The target is Dinitrogenase iron-molybdenum cofactor, from Actinomycetaceae.

Target sequence: MKLAIPVTPDGAVDHRWGRAHNVAVVDIADDDTVSSWDVHEVSWDELHDSGTHGAHHARIVRWLRENAVEAVIVNHCGQGMVNTMQKMGLLIVWDADGDAAVCVDAAVPRIREALQGDVAAG

Starting minibinder: SPNYTDEERERIMRGLLRAAREKFPDDEESRQFLREVFEDYKAGRISAEKAFERMALLFEVFLLALMQ

Structure prediction before any mutation:
Amino acid sequence: MKLAIPVTPDGAVDHRWGRAHNVAVVDIADDDTVSSWDVHEVSWDELHDSGTHGAHHARIVRWLRENAVEAVIVNHCGQGMVNTMQKMGLLIVWDADGDAAVCVDAAVPRIREALQGDVAAG
Amino acid sequence: SPNYTDEERERIMRGLLRAAREKFPDDEESRQFLREVFEDYKAGRISAEKAFERMALLFEVFLLALMQ
């Protein structure tokens, strides 16, 4: 499964989702191990102010789809972006802080349970 | 499909704005995002092709959320 987490150059969680400079696409294997950690220089901090909120939302939505992201791990996120990501059916893991790899490892069991619950209910 | 002319793209974008008013009457935020992308096109900030892609993507996301 594929997760997205905004990261600083030091490998910490970037507290800003919609204005992050780098976002990691993390692939989680069936055994819950990290099989890839691919940092994308999305430059949303620079692009956020270059146009309308609608344009920036569309930019983020396209990126999430292109990378087949199923869950995002964030500290905080603006309400408009929360609403949009929920409309996409994405799982949002809140209050991530500190080492991004540690935050991913802590989130995996919760994400697996939520996604398995959706399959079992369906 | 990517084979539309710019005139066809604009016609469809205007249609998406109309459909958004009918399908999302209580979701002003979603309608505002669509209008903003269309205004970027009208102001010449983006091409008809780019605006169409953005609006079609957003509209699809908003429509599918209603069908849950």
């Amino acid at each position: 499964m594929k997760l997205a987490i905004p990261v600083t150059p030091d490998g910490a969680v970037d507290h800003r989702w919609g204005r992050a400079h780098n976002v990691a696409v993390v692939d989680i294997a069936d055994d819950d191990t990290v099989s890839s950690w691919d940092v994308h220089e999305v430059s949303w901090d620079e692009l956020h102010d270059s146009g309308t909120h609608g344009a920036h939302h569309a930019r983020i939505v396209r990126w999430l789809r292109e990378n087949a992201v199923e869950a995002v791990i964030v500290n905080h996120c603006g309400q408009g972006m929360v609403n949009t990501m929920q409309k996409m059916g994405l799982l949002i893991v809140w209050d991530a802080d500190g080492d991004a790899a540690v935050c991913v490892d802590a989130a995996v069991p919760r994400i697996r349970e939520a996604l398995q619950g959706d399959v079992a209910a369906g | 499909s990517p084979n539309y002319t710019d005139e066809e793209r604009e016609r469809i974008m205007r249609g998406l704005l109309r459909a958004a008013r009918e399908k999302f009457p209580d979701d002003e935020e979603s309608r505002q995002f669509l209008r903003e992308v269309f205004e970027d096109y009208k102001a010449g900030r983006i091409s008809a092709e780019k605006a169409f892609e953005r609006m079609a993507l957003l509209f699809e996301v908003f429509l599918l959320a209603l069908m849950q």

All structures and binding outcomes described here are computed rather than measured.

## Round 1: S30N/F33M

With S30N/F33M, the binder ranks far lower than the starting design, which remains the reference. Both positions lie in its second helix, where S30 grazes target K87 and the F33 ring rests against target H53, G54 and H57. The variant cannot be placed reliably. A flat ring may cover the exposed backbone at a glycine better than flexible methionine does, but S30N could share the blame.

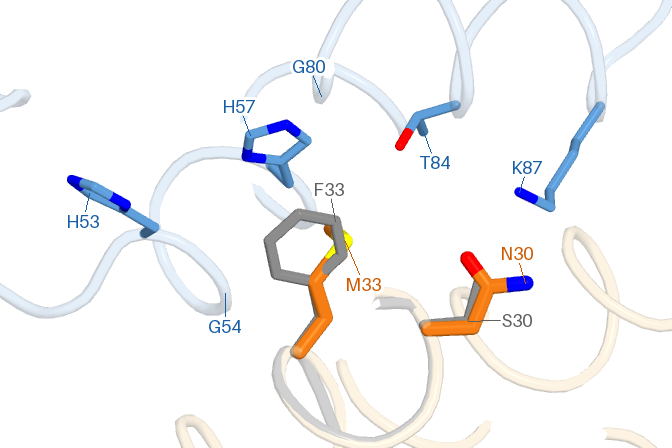
S30N/F33M laid onto the reference pose near target H53, G54, H57 and K87, with old side chains gray, new ones orange and target residues blue. Each close-up shows one of several predicted models, with close polar atoms joined by dashes; the discussion ignores those that don't recur across predictions.

## Round 2: F52L/R54L

F52L/R54L, in the third helix, makes predicted binding much stronger and becomes the reference. Binder R54 lies against target A58 but brings its positive charge close to target R59. Leucine keeps the alanine contact without that charge. Binder position 52 has no lasting contact before or after, so relief of repulsion is the likelier explanation, although neither replacement is tested alone. Elsewhere, binder D40 gains contacts with target G51 and T52, while binder K50 now sits near the like charge of target R62.

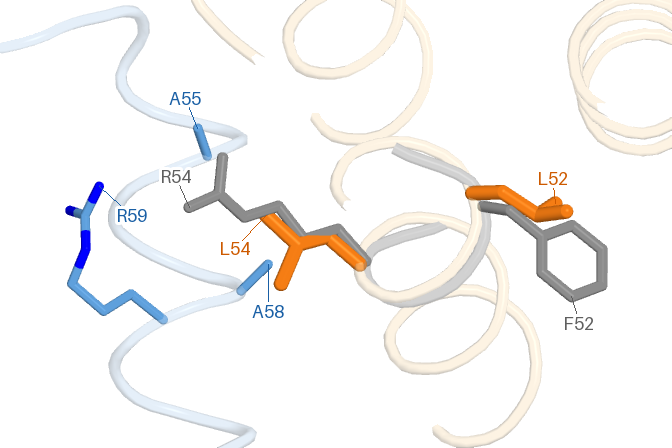
F52L/R54L with target A55, A58 and R59.

## Round 3: E29D/F33Y

The E29D/F33Y variant ranks lower and is set aside. Binder Y33 keeps the ring's contacts with target G54 and H57 and adds a hydrogen bond to that histidine. Binder D29, one methylene shorter than glutamate, loses the hydrogen bond to target N83. That loss may outweigh the gain here, but the two effects cannot be separated.

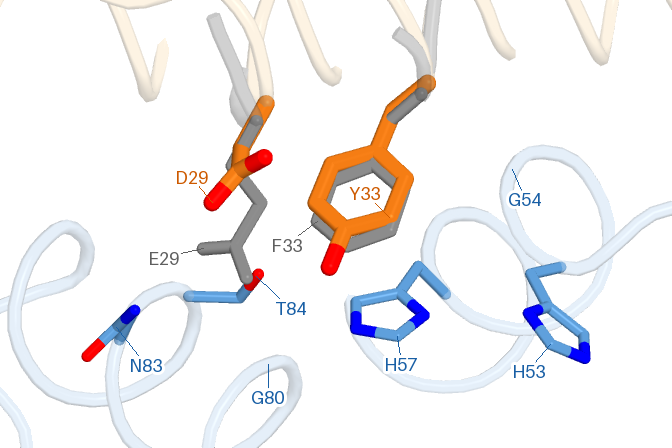
E29D/F33Y beside target G54, H57 and N83.

## Round 4: F33D/L58R

By the model, F33D/L58R is far less likely to bind, and the reference stands. Binder F33 covers target G54 and H57, and binder L58 meets target A58. With both replaced, no dependable complex emerges. Charged groups are costly to strip of water, which probably makes them poor substitutes at these close contacts.

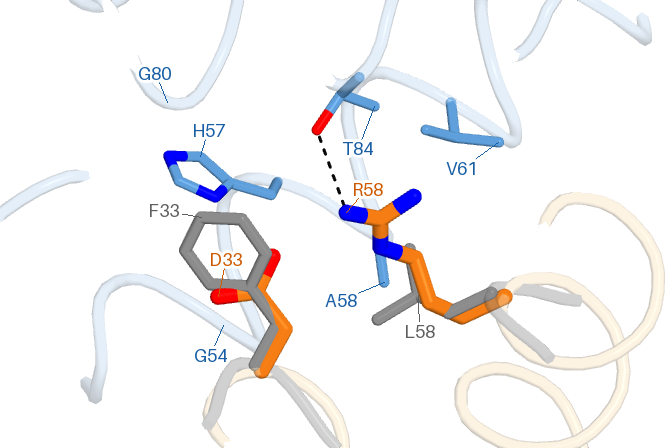
F33D/L58R with target G54, H57, A58 and V61.

## Round 5: V37L/R45L

Predicted binding is weaker with V37L/R45L, so neither is kept. Binder V37 touches target G54 and A55, and leucine extends that to A58. In the binder's loop, L45 gives up arginine's glancing approach to target S50, G51 and T52. Binder E36 also loses a backbone hydrogen bond to target T52, and binder D40 parts from target G51. The extra bulk may disturb the fit against this loop, or the arginine may be missed.

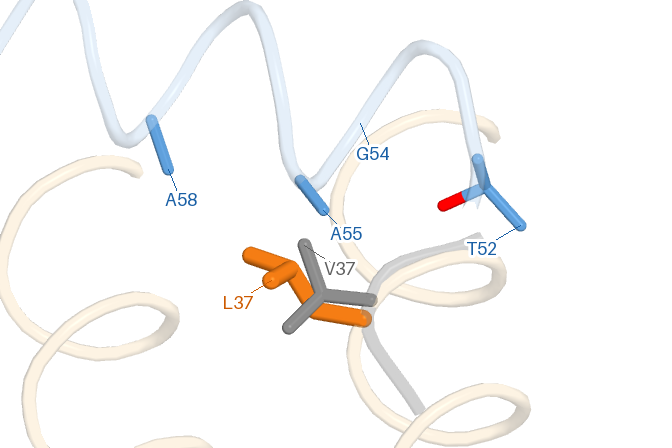
V37L facing target G54, A55 and A58.

## Round 6: V37S/D40R

V37S/D40R ranks far below the reference. Binder D40 nestles against target G51 and T52, hydrogen bonding to both the backbone and side chain of the threonine, while binder V37 offers a nonpolar surface to target G54 and A55. The variant's position is too uncertain to assign contacts. Arginine is long and cannot accept hydrogen bonds as aspartate does, and serine removes nonpolar surface, so either could be responsible.

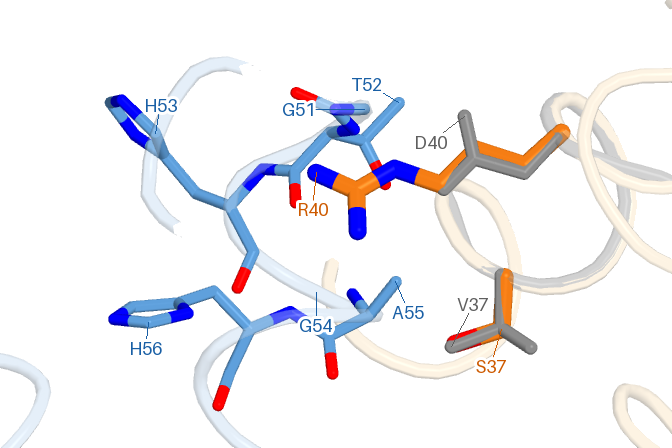
V37S/D40R overlaid on the reference pose, with target G51, T52, G54 and A55.

## Round 7: E36K/D40E

E36K/D40E weakens predicted binding and is dropped. Binder E36 hydrogen bonds with target T52 and the backbone of G54, whereas lysine merely leans on the glycine. Binder E40 picks up a bond to that glycine's backbone but loses both of aspartate's bonds to target T52. New contacts from binder R45 and I46 apparently do not compensate, suggesting that the hydrogen bonds around the threonine matter.

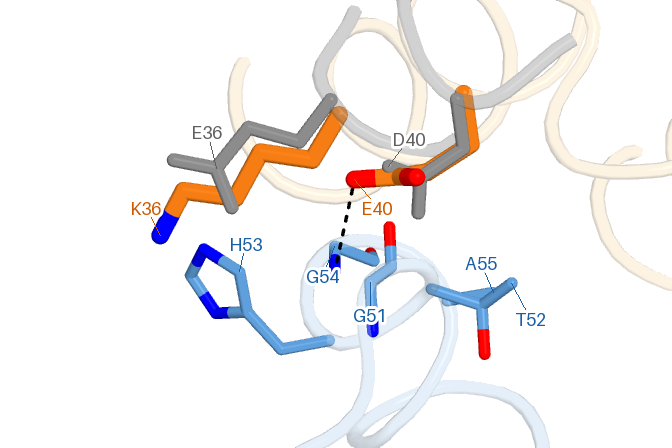
E36K/D40E along target G51, T52 and G54.

## Round 8: D27Y/E36F

The model finds D27Y/E36F much less likely to bind than the reference. Binder D27, in a loop, forms a salt bridge with target K87, and binder E36 bonds to the backbone of target G54. Aromatic rings reproduce neither carboxylate, which may explain why the variant finds no convincing placement.

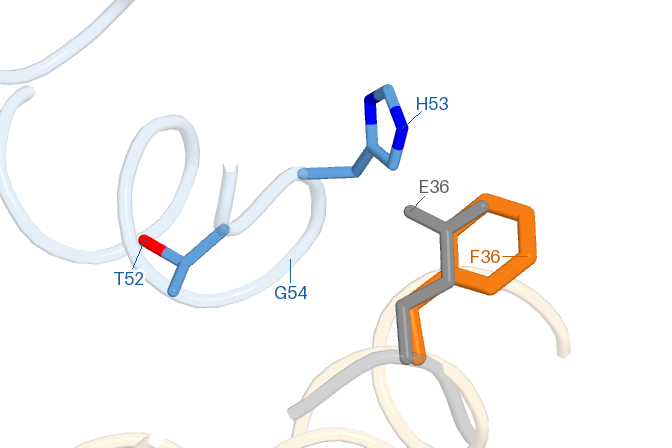
E36F next to target T52, H53 and G54.

## Round 9: F33Y/E36D

F33Y/E36D ranks higher and takes over as the reference. Binder Y33 again hydrogen bonds to target H57. Binder D36 preserves glutamate's bonds to target T52 and G54 while also settling against the glycine. Nearby, binder E39 now meets target T52 and binder D40 reaches target A55, as though the shorter acid allows a snugger fit. Tyrosine also appears in the lower-ranked pair of round 3, so its accompanying replacement evidently matters.

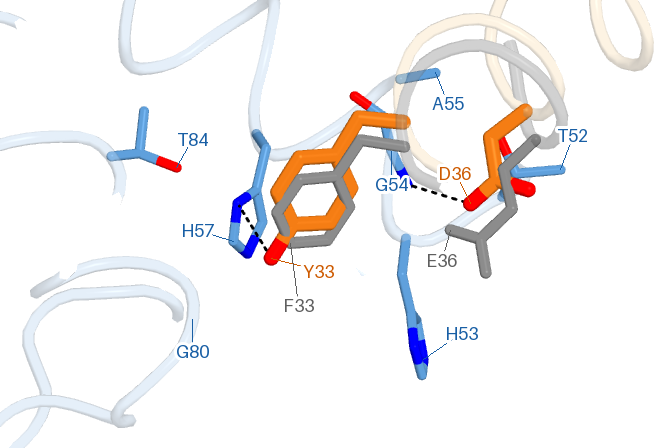
F33Y/E36D with target T52, G54 and H57.

## Round 10: Y33F/E39Y

Predicted binding is far weaker for Y33F/E39Y, and the reference holds. Binder F33 still touches target G54 and H57 and adds G80, but cannot hydrogen bond to the histidine. Binder Y39 loses glutamate's contact with target T52, and binder D40 leaves target A55. These losses plausibly contribute, yet they hardly explain so large a drop, since phenylalanine serves in earlier references.

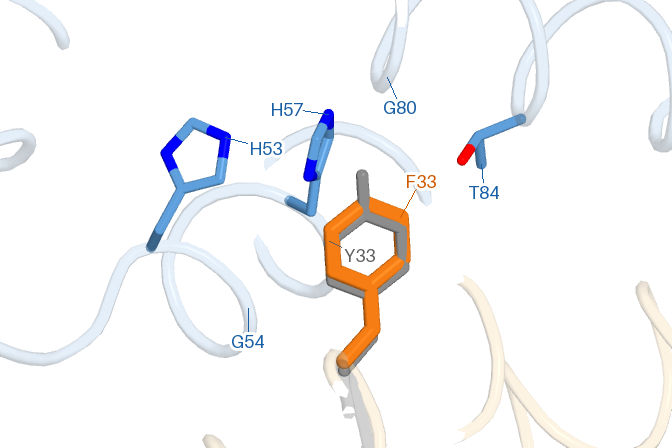
Y33F among target G54, H57 and G80.

## Round 11: Y33K/K50E

Y33K/K50E is more likely to bind, by the model, and both replacements enter the reference. Binder K33 still lies along target G54 and H57, trading the histidine hydrogen bond for bonds to target T84 and the backbone of G80. Lysine suits this arrangement, with a nonpolar stem and a donor at its tip. At binder position 50, charge reversal turns a likely repulsion from target R62 into a salt bridge. Either change, or both, could account for the gain.

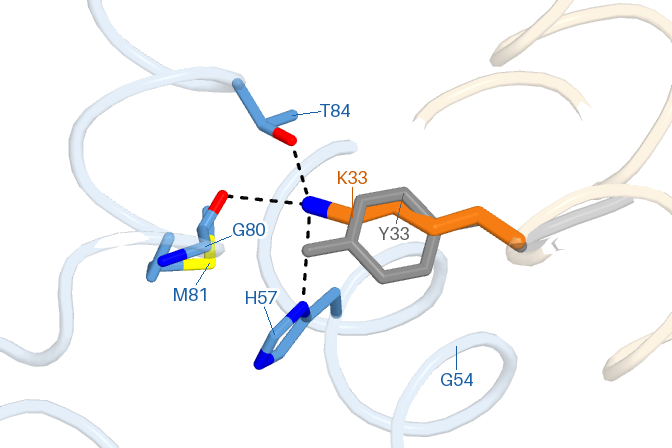
Y33K with target G54, H57, G80 and T84.

## Round 12: E29N/E50Q

E29N/E50Q ranks about level with the reference, which is retained. Binder N29 loses the hydrogen bond to target N83 and only skims that surface, while binder Q50 gives up the salt bridge to target R62. Neither interaction seems essential. Any benefit of K50E may therefore come more from removing lysine than from forming an ion pair.

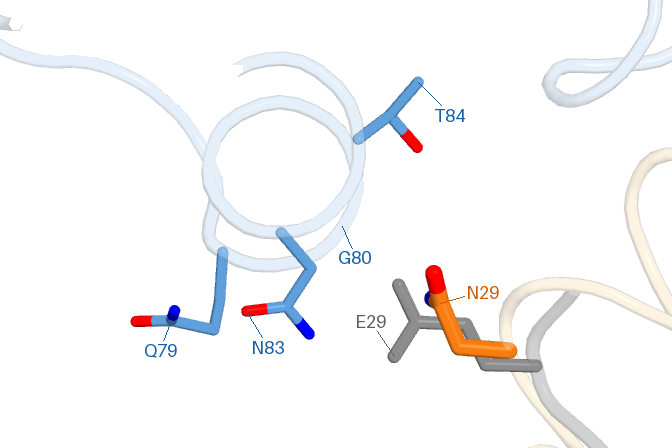
E29N near target G80, N83 and T84.

## Round 13: E39L/I46T

Predicted binding hardly moves with E39L/I46T, and the pair is not adopted. Binder E39 has only a faint contact with target T52 in this reference, so leucine sacrifices little. In the binder's loop, T46 hydrogen bonds to target R59, which isoleucine just brushes, and binder E50 gains a salt bridge to the same arginine. Competition from water may leave these polar additions with little net value.

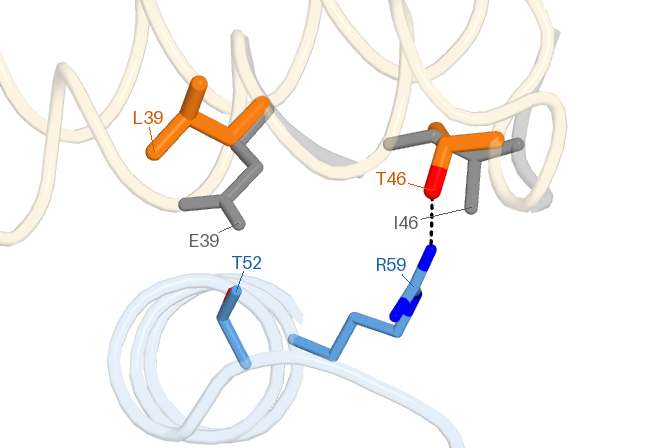
E39L/I46T beside target T52 and R59.

## Round 14: K33H/E53D

By the model, K33H/E53D is about as likely to bind as the reference, which stays. Binder H33 keeps the contacts with target G54 and H57 and the bond to T84, while bonding to H57 in place of G80. Binder D53 retains the salt bridge to target R62. Both positions seem to accept a different shape when similar interactions survive.

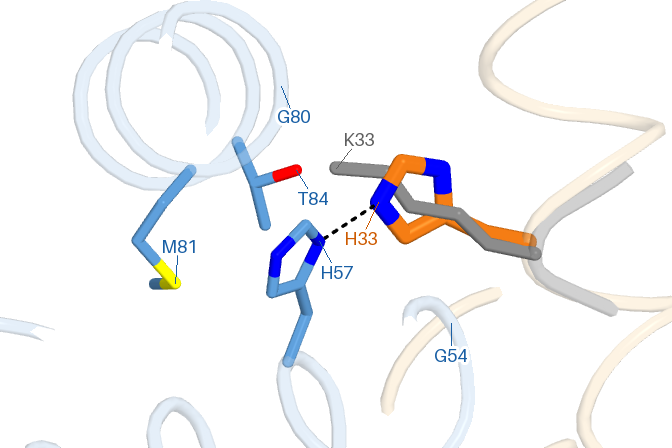
K33H surrounded by target G54, H57, G80 and T84.

## Round 15: S30A/V37I

S30A/V37I leaves the ranking essentially unchanged and is not carried forward. Binder position 30 remains at the fringe of target K87, and binder I37 meets target A55 just as valine does. Isoleucine shares valine's branching near the backbone, which may make its extra carbon easy to accommodate.

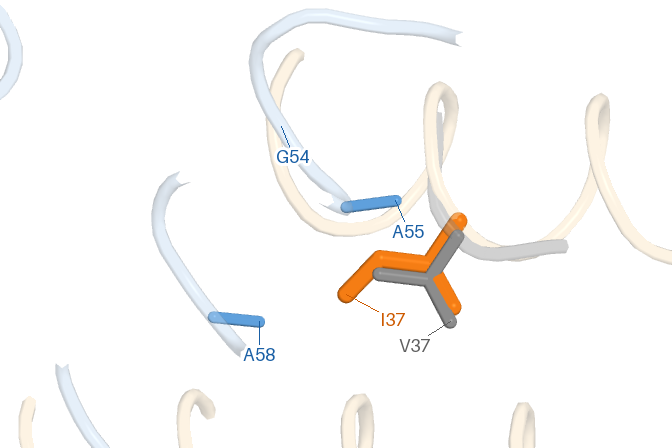
V37I opposite target G54, A55 and A58.

## Round 16: E29D/E53D

With E29D/E53D, predicted binding is much the same, and the reference is kept. Binder D53 again pairs with target R62, while binder D29 again loses the hydrogen bond to target N83. This cautions against blaming round 3 on that bond alone. Perhaps it matters less once binder K33 engages the neighbouring target G80 and T84.

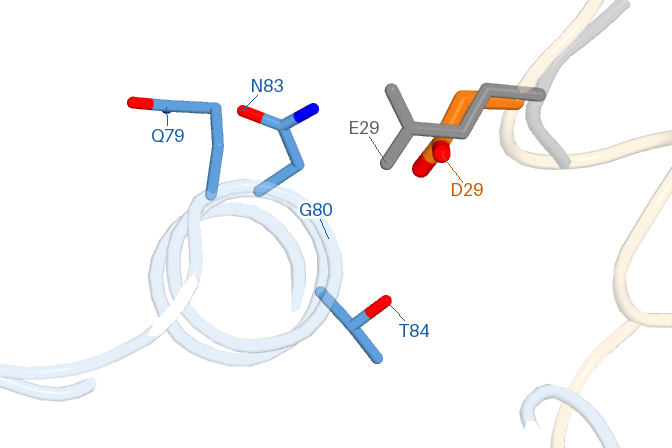
E29D with target Q79, G80, N83 and T84.

## The final design

The best design overall is the reference from round 11. It carries F33K/E36D/K50E/F52L/R54L relative to the start and ranks far higher, with a confidently predicted interface.

Final sequence: SPNYTDEERERIMRGLLRAAREKFPDDEESRQKLRDVFEDYKAGRISAEEALELMALLFEVFLLALMQ

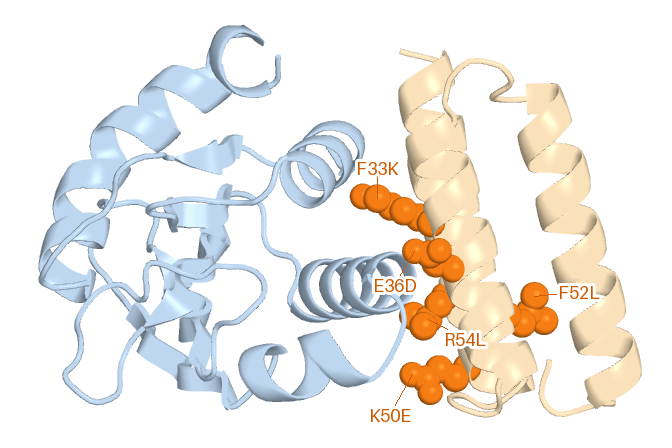
The whole final complex, with the target pale blue, the binder pale orange and side chains that differ from the start as orange spheres.

On the binder's second helix, the predictions favor short acids at 36 and 40, hydrogen bonding around target T52 and G54, and valine or isoleucine at 37 against target A55. Binder position 33 does best with a side chain that both covers target G54 and H57 and bonds to T84, as lysine and histidine do.

On the third helix, they favor a nonpolar strip bordered by acids. Binder L54 and L58 cover target A58, and either acid at binder position 53 pairs with target R62, while position 50 accepts glutamate or glutamine. Binder L57, V61, F62 and A65 extend the strip toward target V61, K87 and M88, and binder E60 pairs with target R65, though none of these is varied. Binder D27 supplies a partner for target K87.

The predictions argue against positive charge facing target R59 and R62, an acid at binder position 33 together with arginine at 58, and bulky or basic replacements for the acids at 36 and 40. Since every round changes two residues, these preferences are inferences from pairs.